# Mutations at a nanobody interface with a HigA-family antidote protein

The binding site on this HigA-family addiction module antidote protein from Mycobacteriales posed a mixed chemical problem. Its helices presented aliphatic and aromatic side chains among charged ones, while neighbouring loops exposed polar backbone. A binder had to cover the nonpolar surface without leaving polar groups buried and unpaired.

Target sequence: MATSGTREPIHPGFVLRTEFLEPLGITAYALGRAIGVDLRRVYAIVKEERTISVDTGLRLSRALGVDQMYWINLQARYDAQVAAEELTDELNSIECLIAK

Starting nanobody (VHH) sequence: QVQLVEYGGGSVQAGGYLRLSCVASGSVSGLIRIGWYRQAPGKERELVASILSSGRTIYADSVKGRFTISRDNAKNTVYLQMNSLKPEDTAVYYCAALSSSGGLYYYWGQGTQVTVSS

Structure prediction before any mutation:
Amino acid sequence: MATSGTREPIHPGFVLRTEFLEPLGITAYALGRAIGVDLRRVYAIVKEERTISVDTGLRLSRALGVDQMYWINLQARYDAQVAAEELTDELNSIECLIAK
Amino acid sequence: QVQLVEYGGGSVQAGGYLRLSCVASGSVSGLIRIGWYRQAPGKERELVASILSSGRTIYADSVKGRFTISRDNAKNTVYLQMNSLKPEDTAVYYCAALSSSGGLYYYWGQGTQVTVSS
């Protein structure tokens, strides 16, 4: 059964950790070295505490062999969902300017 | 919102093979990736294989060379061909999808038992 509207959207860091790093046996340390990103930043992403920046997303896509927009798109979808849920009333008050 | 139904589980002897299928329905246009997880008694659920919307595949080290994931987009179905099965592959196998339909969430099937006897 689908969860209620109280469940949290999947952070891109969860996807990175559980679908790439863990199954492939790649440590956060090894990843940071491979992509030239500070280990603390990589660890924070993996712990779902930090945004994947565009720069980091491009580096991750290269290292993990996915489309260059893969991480950028996941982060954008996550951010939009979090923001939309926080702004629901405000967004609902905006009338569409393109009407018949 | 995506519904997933697994088929094809069962019992086989070591060295045997099985083919699992996962049929996705509902709002499938938002699928980002779909794949298979497994959970053996007393162990944590682990990724087995996944296929991204681009067609890129990812395999856990424990199944590389033995398992193959594939997709039939026309049928919204993902397959897991499991060859050279070992007793260690015994688990409940779950189909799971990451989808943006109705929110960015994982959606899970009910699971299908795979038992490999020596």
């Amino acid at each position: 059964m689908a969860t209620s509207g109280t469940r949290e959207p999947i952070h891109p860091g969860f996807v990175l950790r559980t679908e790439f790093l863990e199954p492939l046996g790649i440590t956060a340390y090894a990843l940071g070295r491979a992509i030239g990103v500070d280990l603390r930043r990589v660890y924070a992403i993996v712990k779902e505490e930090r945004t994947i920046s565009v720069d980091t997303g491009l580096r991750l896509s290269r290292a993990l062999g996915v489309d260059q927009m893969y991480w950028i798109n996941l982060q954008a979808r996550y951010d939009a969902q979090v923001a939309a849920e926080e702004l629901t009333d405000e967004l609902n008050s905006i009338e569409c300017l393109i009407a018949k | 919102q995506v519904q997933l139904v697994e088929y094809g589980g069962g019992s086989v002897q070591a060295g045997g093979y099985l083919r699992l299928s996962c049929v996705a329905s509902g709002s499938v246009s938002g699928l980002i990736r779909i794949g298979w997880y497994r959970q053996a008694p007393g162990k944590e659920r682990e990724l087995v294989a996944s296929i991204l919307s681009s067609g890129r595949t990812i395999y856990a080290d424990s199944v590389k060379g033995r398992f193959t994931i594939s997709r039939d987009n026309a049928k919204n179905t993902v397959y897991l061909q499991m060859n050279s099965l070992k007793p260690e592959d015994t688990a409940v196998y779950y189909c799971a999808a990451l989808s943006s339909s109705g929110g960015l969430y994982y959606y899970w099937g009910q699971g299908t038992q795979v038992t490999v006897s020596s």

Residues were numbered sequentially along each chain, not by an antibody scheme. Nothing was measured in the laboratory: every structure and outcome came from computational prediction.

In the starting model, the binder's CDR1 touched target Glu19 and Leu74, CDR2 reached Phe20, Gly65 and Tyr70, and the framework lay against Glu19 and Pro23. CDR3 spanned the target's N-terminal loop and the helix bearing Arg77 and Gln81. Each step mutated the incumbent, the best binder so far, and was compared with it.

## Step 1: I58M/Y106F

Introducing I58M/Y106F sharply lowered predicted affinity, and the starting design stayed. In that design, CDR2 Ile58 rested on target Phe20, while CDR3 Tyr106 lay against target Ile10 and Phe14 and hydrogen-bonded to Glu19. Phenylalanine lacks the hydroxyl for that bond, and methionine is more flexible than isoleucine. The variant could not be placed reliably, and the two effects could not be separated.

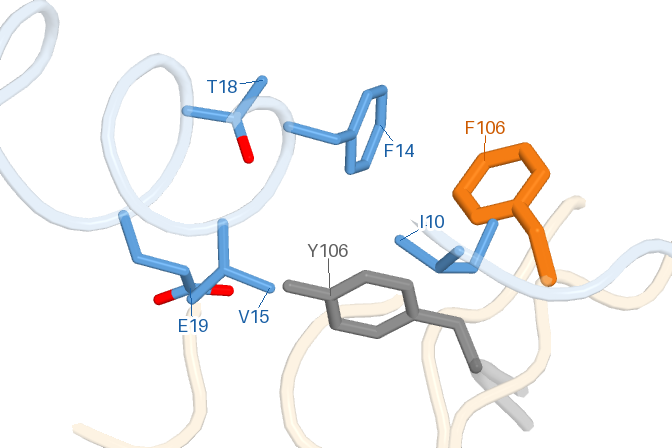
Y106F near target Ile10, Phe14 and Glu19, with the old side chain in gray, the new one in orange and target residues in blue. Each close-up shows one of several predicted models, with close polar atoms joined by dashes; the text goes by what most predictions agree on, which may be fewer bonds.

## Step 2: R56L/Y59N

Versus the incumbent, R56L/Y59N was predicted to bind better, and both CDR2 mutations were carried forward. Arg56 had hydrogen-bonded to the backbone of target Gly65, whereas Leu56 made nonpolar contact with Val66. Position 59 only grazed target Pro23 and Leu24 with either residue, and binder Leu98 gained contact with target Val15. Exchanging a charge for a hydrophobic contact may have helped, but neither mutation was tested alone.

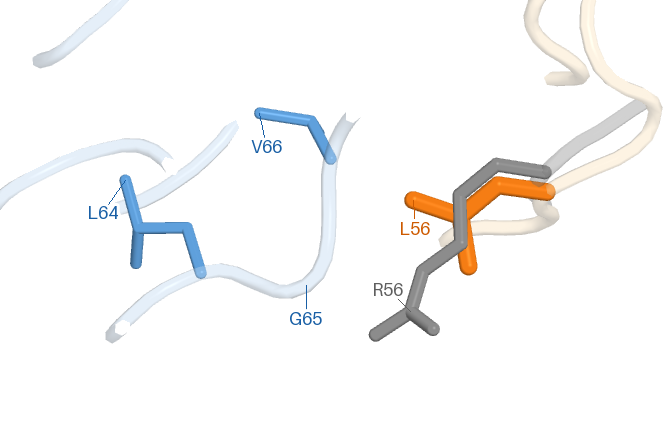
R56L beside target Leu64, Gly65 and Val66.

## Step 3: L104I

Modelled engagement of the target by the L104I variant waned steeply, and it was dropped. CDR3 Leu104 had nestled against target Ile10, Leu74 and Tyr78, its backbone hydrogen-bonding to Ile10 and Gln81. Isoleucine branches closer to the backbone, which might have disturbed this arrangement in the current background, although no dependable complex emerged to show it.

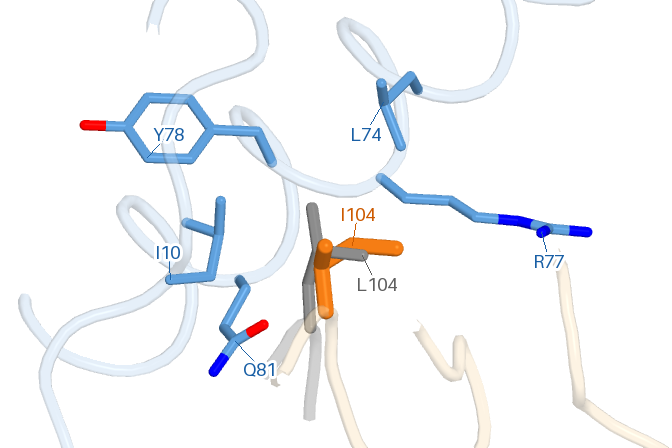
L104I among target Ile10, Leu74, Arg77, Tyr78 and Gln81.

## Step 4: S100I/L104I

With S100I/L104I, the target was expected to be held far more weakly, so the incumbent remained. CDR3 Ser100 had touched target Arg77, and isoleucine offers no polar partner for that charge. The variant's placement was uncertain, and because L104I alone had already caused a large loss, S100I could not be judged.

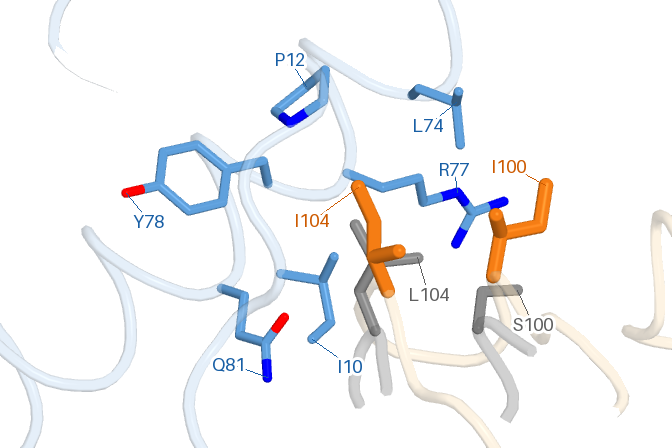
S100I/L104I near target Ile10, Leu74, Arg77 and Tyr78.

## Step 5: T57L/L104I

According to the structural model, T57L/L104I greatly decreased binding, and it was not retained. CDR2 Thr57 had made no persistent contact with the target. The variant again lacked a credible binding mode, so leucine there evidently did not compensate for L104I.

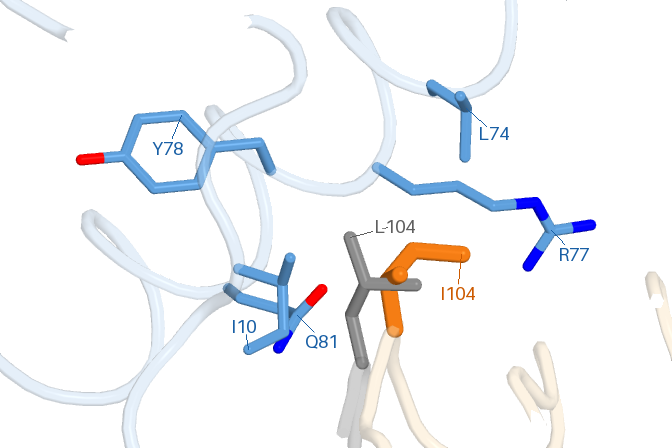
L104I with target Ile10, Leu74, Tyr78 and Gln81.

## Step 6: R33N/L104I

Carrying R33N/L104I, the binder was predicted to bind better than the incumbent, and it took its place. In CDR1, Arg33 had formed a salt bridge with target Glu19; the shorter, neutral Asn33 hydrogen-bonded to both Glu19 and Tyr70. Ile104 kept the backbone bonds to target Ile10 and Gln81, but its packing narrowed to Leu74. Binder Leu52 also reached target Val66.

Since L104I alone had been strongly unfavourable, R33N made the difference, perhaps by letting the binder seat differently. Whether Ile104 contributed or was merely tolerated remained unknown.

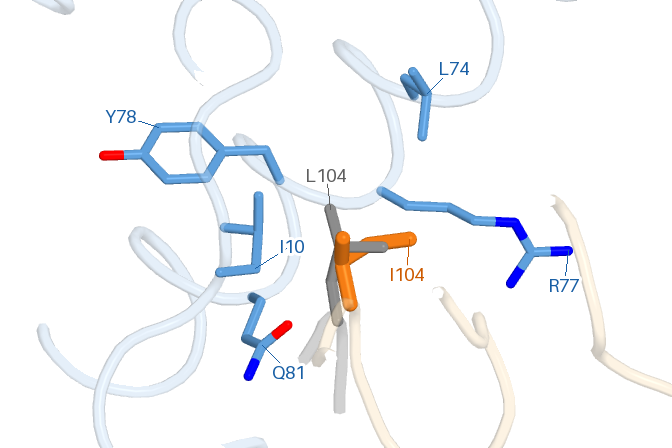
L104I alongside target Ile10, Leu74 and Gln81.

## Step 7: I58V/L98F

Introducing I58V/L98F markedly lowered computed affinity, and the pair was discarded. Ile58 had covered target Phe20 and Leu24, and CDR3 Leu98 had met target Ile10 and Val15. Valine might have underfilled the first site or phenylalanine crowded the second, but without a trustworthy complex neither explanation could be checked.

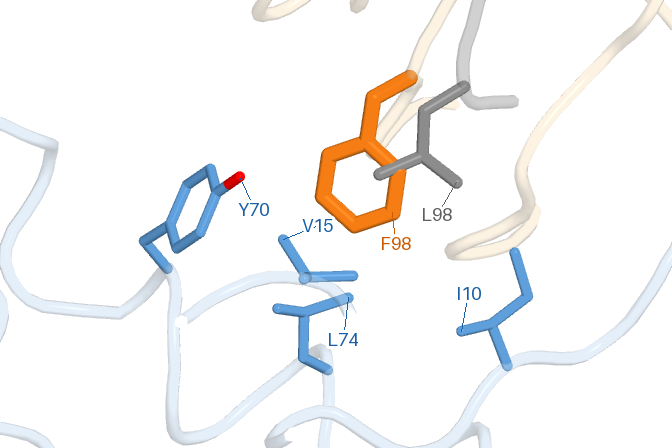
L98F near target Ile10, Val15, Tyr70 and Leu74.

## Step 8: L98Q/Y106N

Against the incumbent, L98Q/Y106N was predicted to bind far worse and was set aside. Both CDR3 mutations put polar amides where hydrophobic side chains had covered target Ile10, Phe14 and Val15. Asparagine was also probably too short to reproduce the tyrosine's bond to target Glu19. No convincing pose was found, and the individual contributions were unresolved.

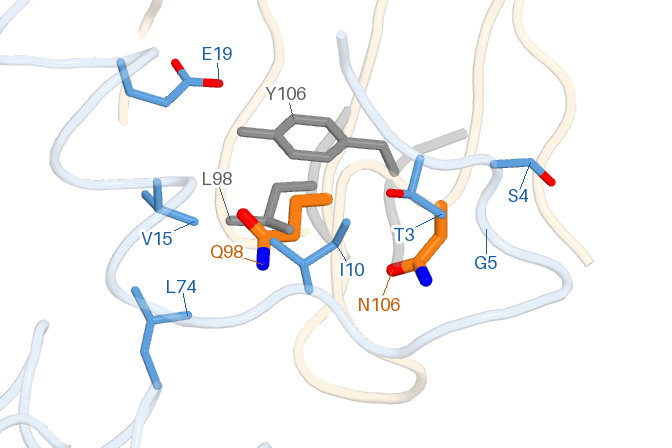
L98Q/Y106N, with the variant laid onto the earlier design's pose, near target Ile10, Val15 and Glu19.

## Step 9: I32A

Computed engagement by the I32A variant fell sharply, leaving the incumbent in place. CDR1 Ile32 had leaned on target Tyr70, whereas alanine made no lasting contact. CDR3 shifted too: binder Leu98, Ser100 and Tyr105 lost packing against target Ile10, Arg77 and Pro9, respectively, although Ser100 gained a backbone hydrogen bond to Arg77. The bulk of Ile32 thus appeared to support the interface beyond its own contact.

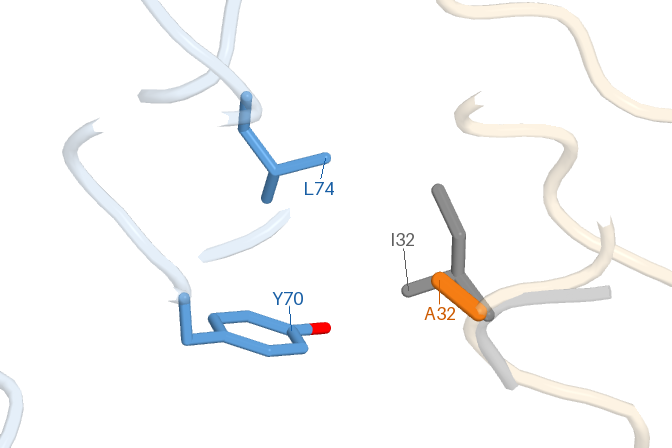
I32A next to target Tyr70 and Leu74.

## Step 10: Y105D

With Y105D, the model had the target held much more weakly, and tyrosine was kept. CDR3 Tyr105 had stretched along target Gly5, Arg7, Glu8 and Pro9 and hydrogen-bonded to Gln81. Aspartate merely brushed Ile10, while binder Leu98 and Ile104 lost their packing and backbone bond, respectively, to that target residue. A short, charged side chain probably could not replace the ring's broad contact with the loop.

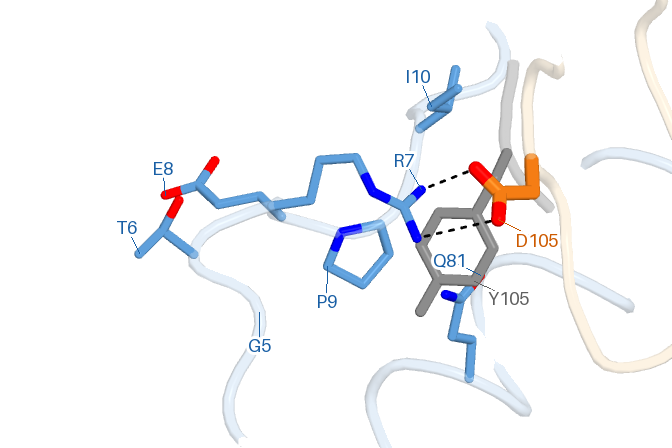
Y105D beside the target loop from Gly5 to Ile10, and Gln81.

## Step 11: N33H

In the structural model, N33H left binding essentially unaffected, so Asn33 stayed. Histidine retained the hydrogen bond to target Glu19 and lay against that residue, but gave up the bond to Tyr70. Binder Leu56 also lost touch with target Val66. Either modestly sized polar residue seemed adequate opposite Glu19, and the Tyr70 bond appeared replaceable.

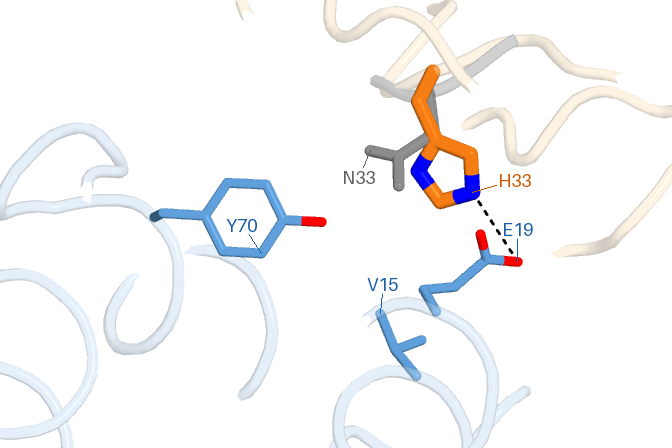
N33H with target Val15, Glu19 and Tyr70.

## Step 12: S100D

Carrying S100D, the binder was expected to bind better and became the new incumbent. Aspartate preserved the serine's contact with target Arg77 and added a salt bridge, the likely source of the gain. The improvement came despite losses along the target's N-terminal loop: binder Leu98 left Ile10, Tyr105 left Pro9, and the backbone bond between binder Ile104 and target Ile10 disappeared.

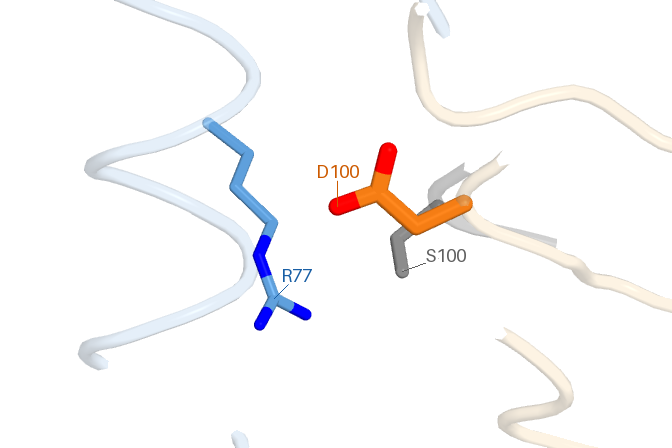
S100D opposite target Arg77.

## Step 13: Y105M

Introducing Y105M lowered predicted affinity, and the mutation was dropped. By this stage Tyr105 rested only on target Arg7, and methionine did the same, so the contacts did not explain the loss. Taken with Y105D, the result suggested that the broad, rigid ring suited this loop better than either replacement.

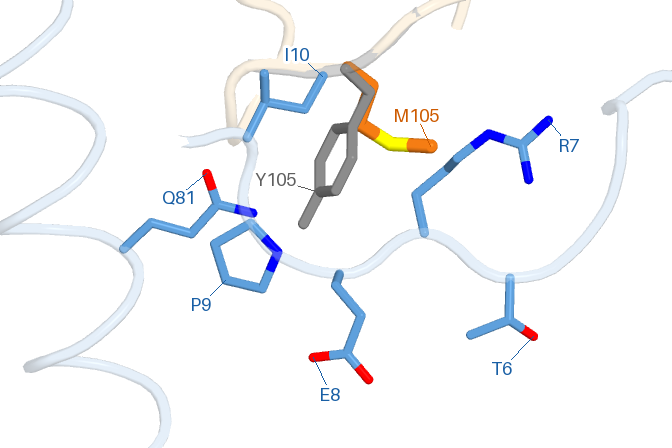
Y105M near target Arg7, Glu8, Pro9 and Gln81.

## Step 14: I58L

Relative to the incumbent, I58L was predicted to bind about equally well, and Ile58 was retained. Leucine covered target Phe20 and Leu24 as isoleucine had, although binder Leu52 lost contact with target Tyr70. This nonpolar patch apparently accepted either branching pattern in a side chain of this size.

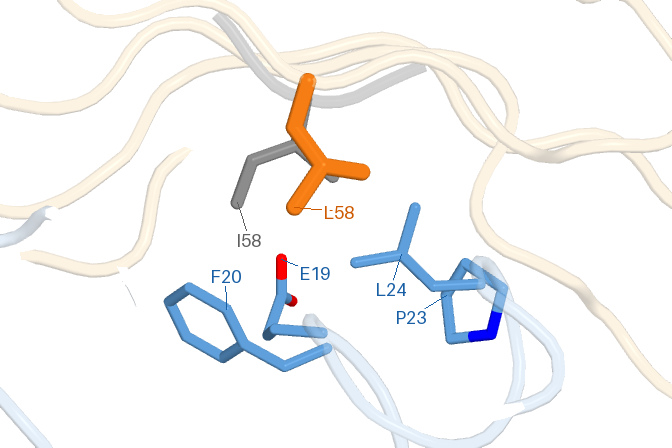
I58L near target Phe20, Pro23 and Leu24.

## Step 15: D100Y/Y106F

Predicted engagement by the D100Y/Y106F variant waned, and the incumbent stood. Tyr100 spread over target Asn73, Leu74 and Arg77 but forfeited the salt bridge. Phe106 still touched target Ile10 and Glu19, but lost the Phe14 contact, the hydrogen bond to Glu19 and a backbone bond to Gly5. Binder Ser50 gained a hydrogen bond to target Glu19, and binder Ile104 regained its bond to target Ile10, evidently without offsetting the losses. Either mutation, or both, could have been responsible.

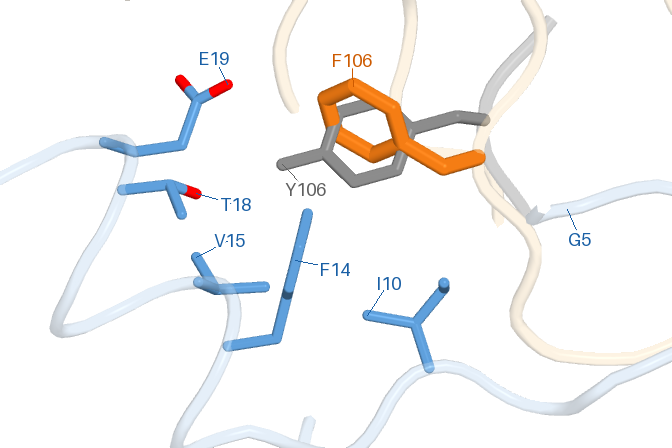
Y106F among target Gly5, Ile10, Phe14 and Glu19.

## Step 16: Y106Q

With Y106Q, the target was predicted to be held more weakly, so Tyr106 remained. Glutamine kept only the contact with target Ile10, losing Phe14 and the hydrogen bonds to Glu19 and Gly5, although binder Leu98 returned to Ile10. Hydrogen-bonding capacity alone seemed insufficient. Tyrosine probably fitted because its ring covered nonpolar surface while holding a hydroxyl within reach of the target's carboxylate.

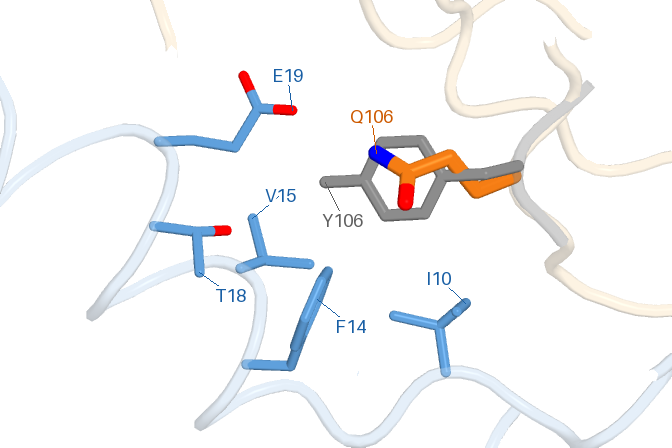
Y106Q near target Ile10, Phe14, Val15 and Glu19.

## Step 17: I104D

According to the model, I104D decreased binding, and it was not adopted. Ile104 had lain against target Leu74 and Arg77, with a backbone hydrogen bond to Gln81. Aspartate replaced all of these with a backbone hydrogen bond to Arg77 and formed no salt bridge. Despite the nearby positive charge, this position appeared to need nonpolar bulk.

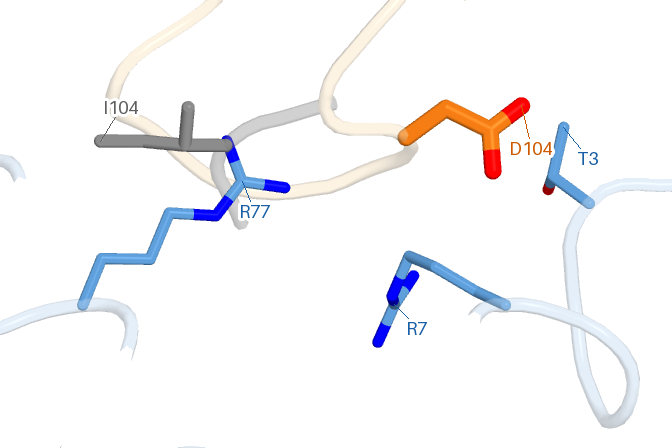
I104D, with the old binder laid onto the new pose, near target Thr3, Arg7 and Arg77.

## Step 18: L52F

Carrying L52F, the binder was computed to bind worse than the incumbent, which was kept. CDR2 Leu52 had touched target Val66 and Tyr70. Phenylalanine preserved both contacts and also reached Phe20, but framework Tyr37 lost its packing against target Glu19. The larger ring may have nudged the binder out of position, outweighing the added contact.

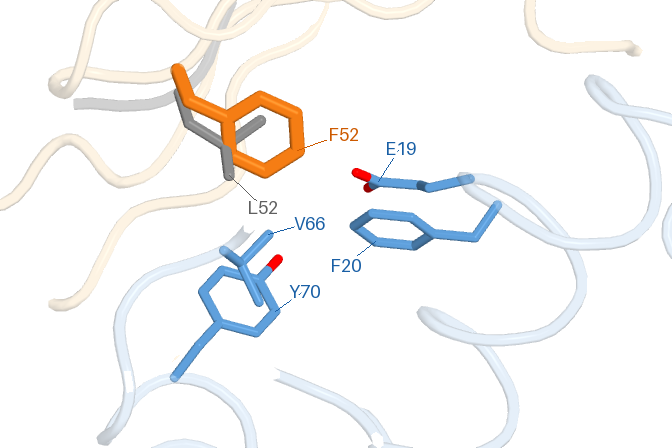
L52F among target Glu19, Phe20, Val66 and Tyr70.

## The resulting design

The best design was the incumbent from step 12, carrying R33N/R56L/Y59N/S100D/L104I. It was predicted to bind far better than the starting nanobody, with a confidently modelled interface.

Final sequence: QVQLVEYGGGSVQAGGYLRLSCVASGSVSGLINIGWYRQAPGKERELVASILSSGLTINADSVKGRFTISRDNAKNTVYLQMNSLKPEDTAVYYCAALSDSGGIYYYWGQGTQVTVSS

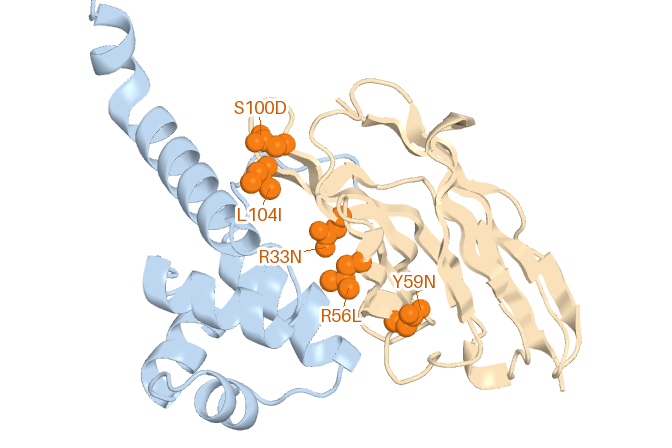
The whole final complex, with the target in pale blue, the binder in pale orange and side chains that differ from the start as orange spheres.

## What the predictions favoured

The predictions favoured polar partners at two charged target residues. Glu19 received hydrogen bonds from binder Asn33, Tyr37 and Tyr106, with histidine an equivalent choice at position 33. Arg77 favoured aspartate at binder position 100, but not at position 104.

Elsewhere, the models preferred hydrophobic side chains of moderate size: binder Ile32 and Leu52 against target Tyr70, isoleucine or leucine at position 58 against Phe20 and Leu24, and Ile104 against Leu74. Ile104 was accepted only in the presence of the position 33 change. Tyrosine was preferred at binder position 105, along target Arg7, and at 106, over Ile10 and Phe14. Binder Leu98 covered target Val15, and framework Leu47, Ala60 and Asp61 met Pro23, but none was tested alone. Leu56 and Asn59 arrived together and made no steady contact in the final model.

The changes to avoid, on these predictions, were trimming Ile32 to alanine, enlarging Leu52 to phenylalanine, placing an acid at position 104 or 105, and giving up either tyrosine ring at 105 and 106.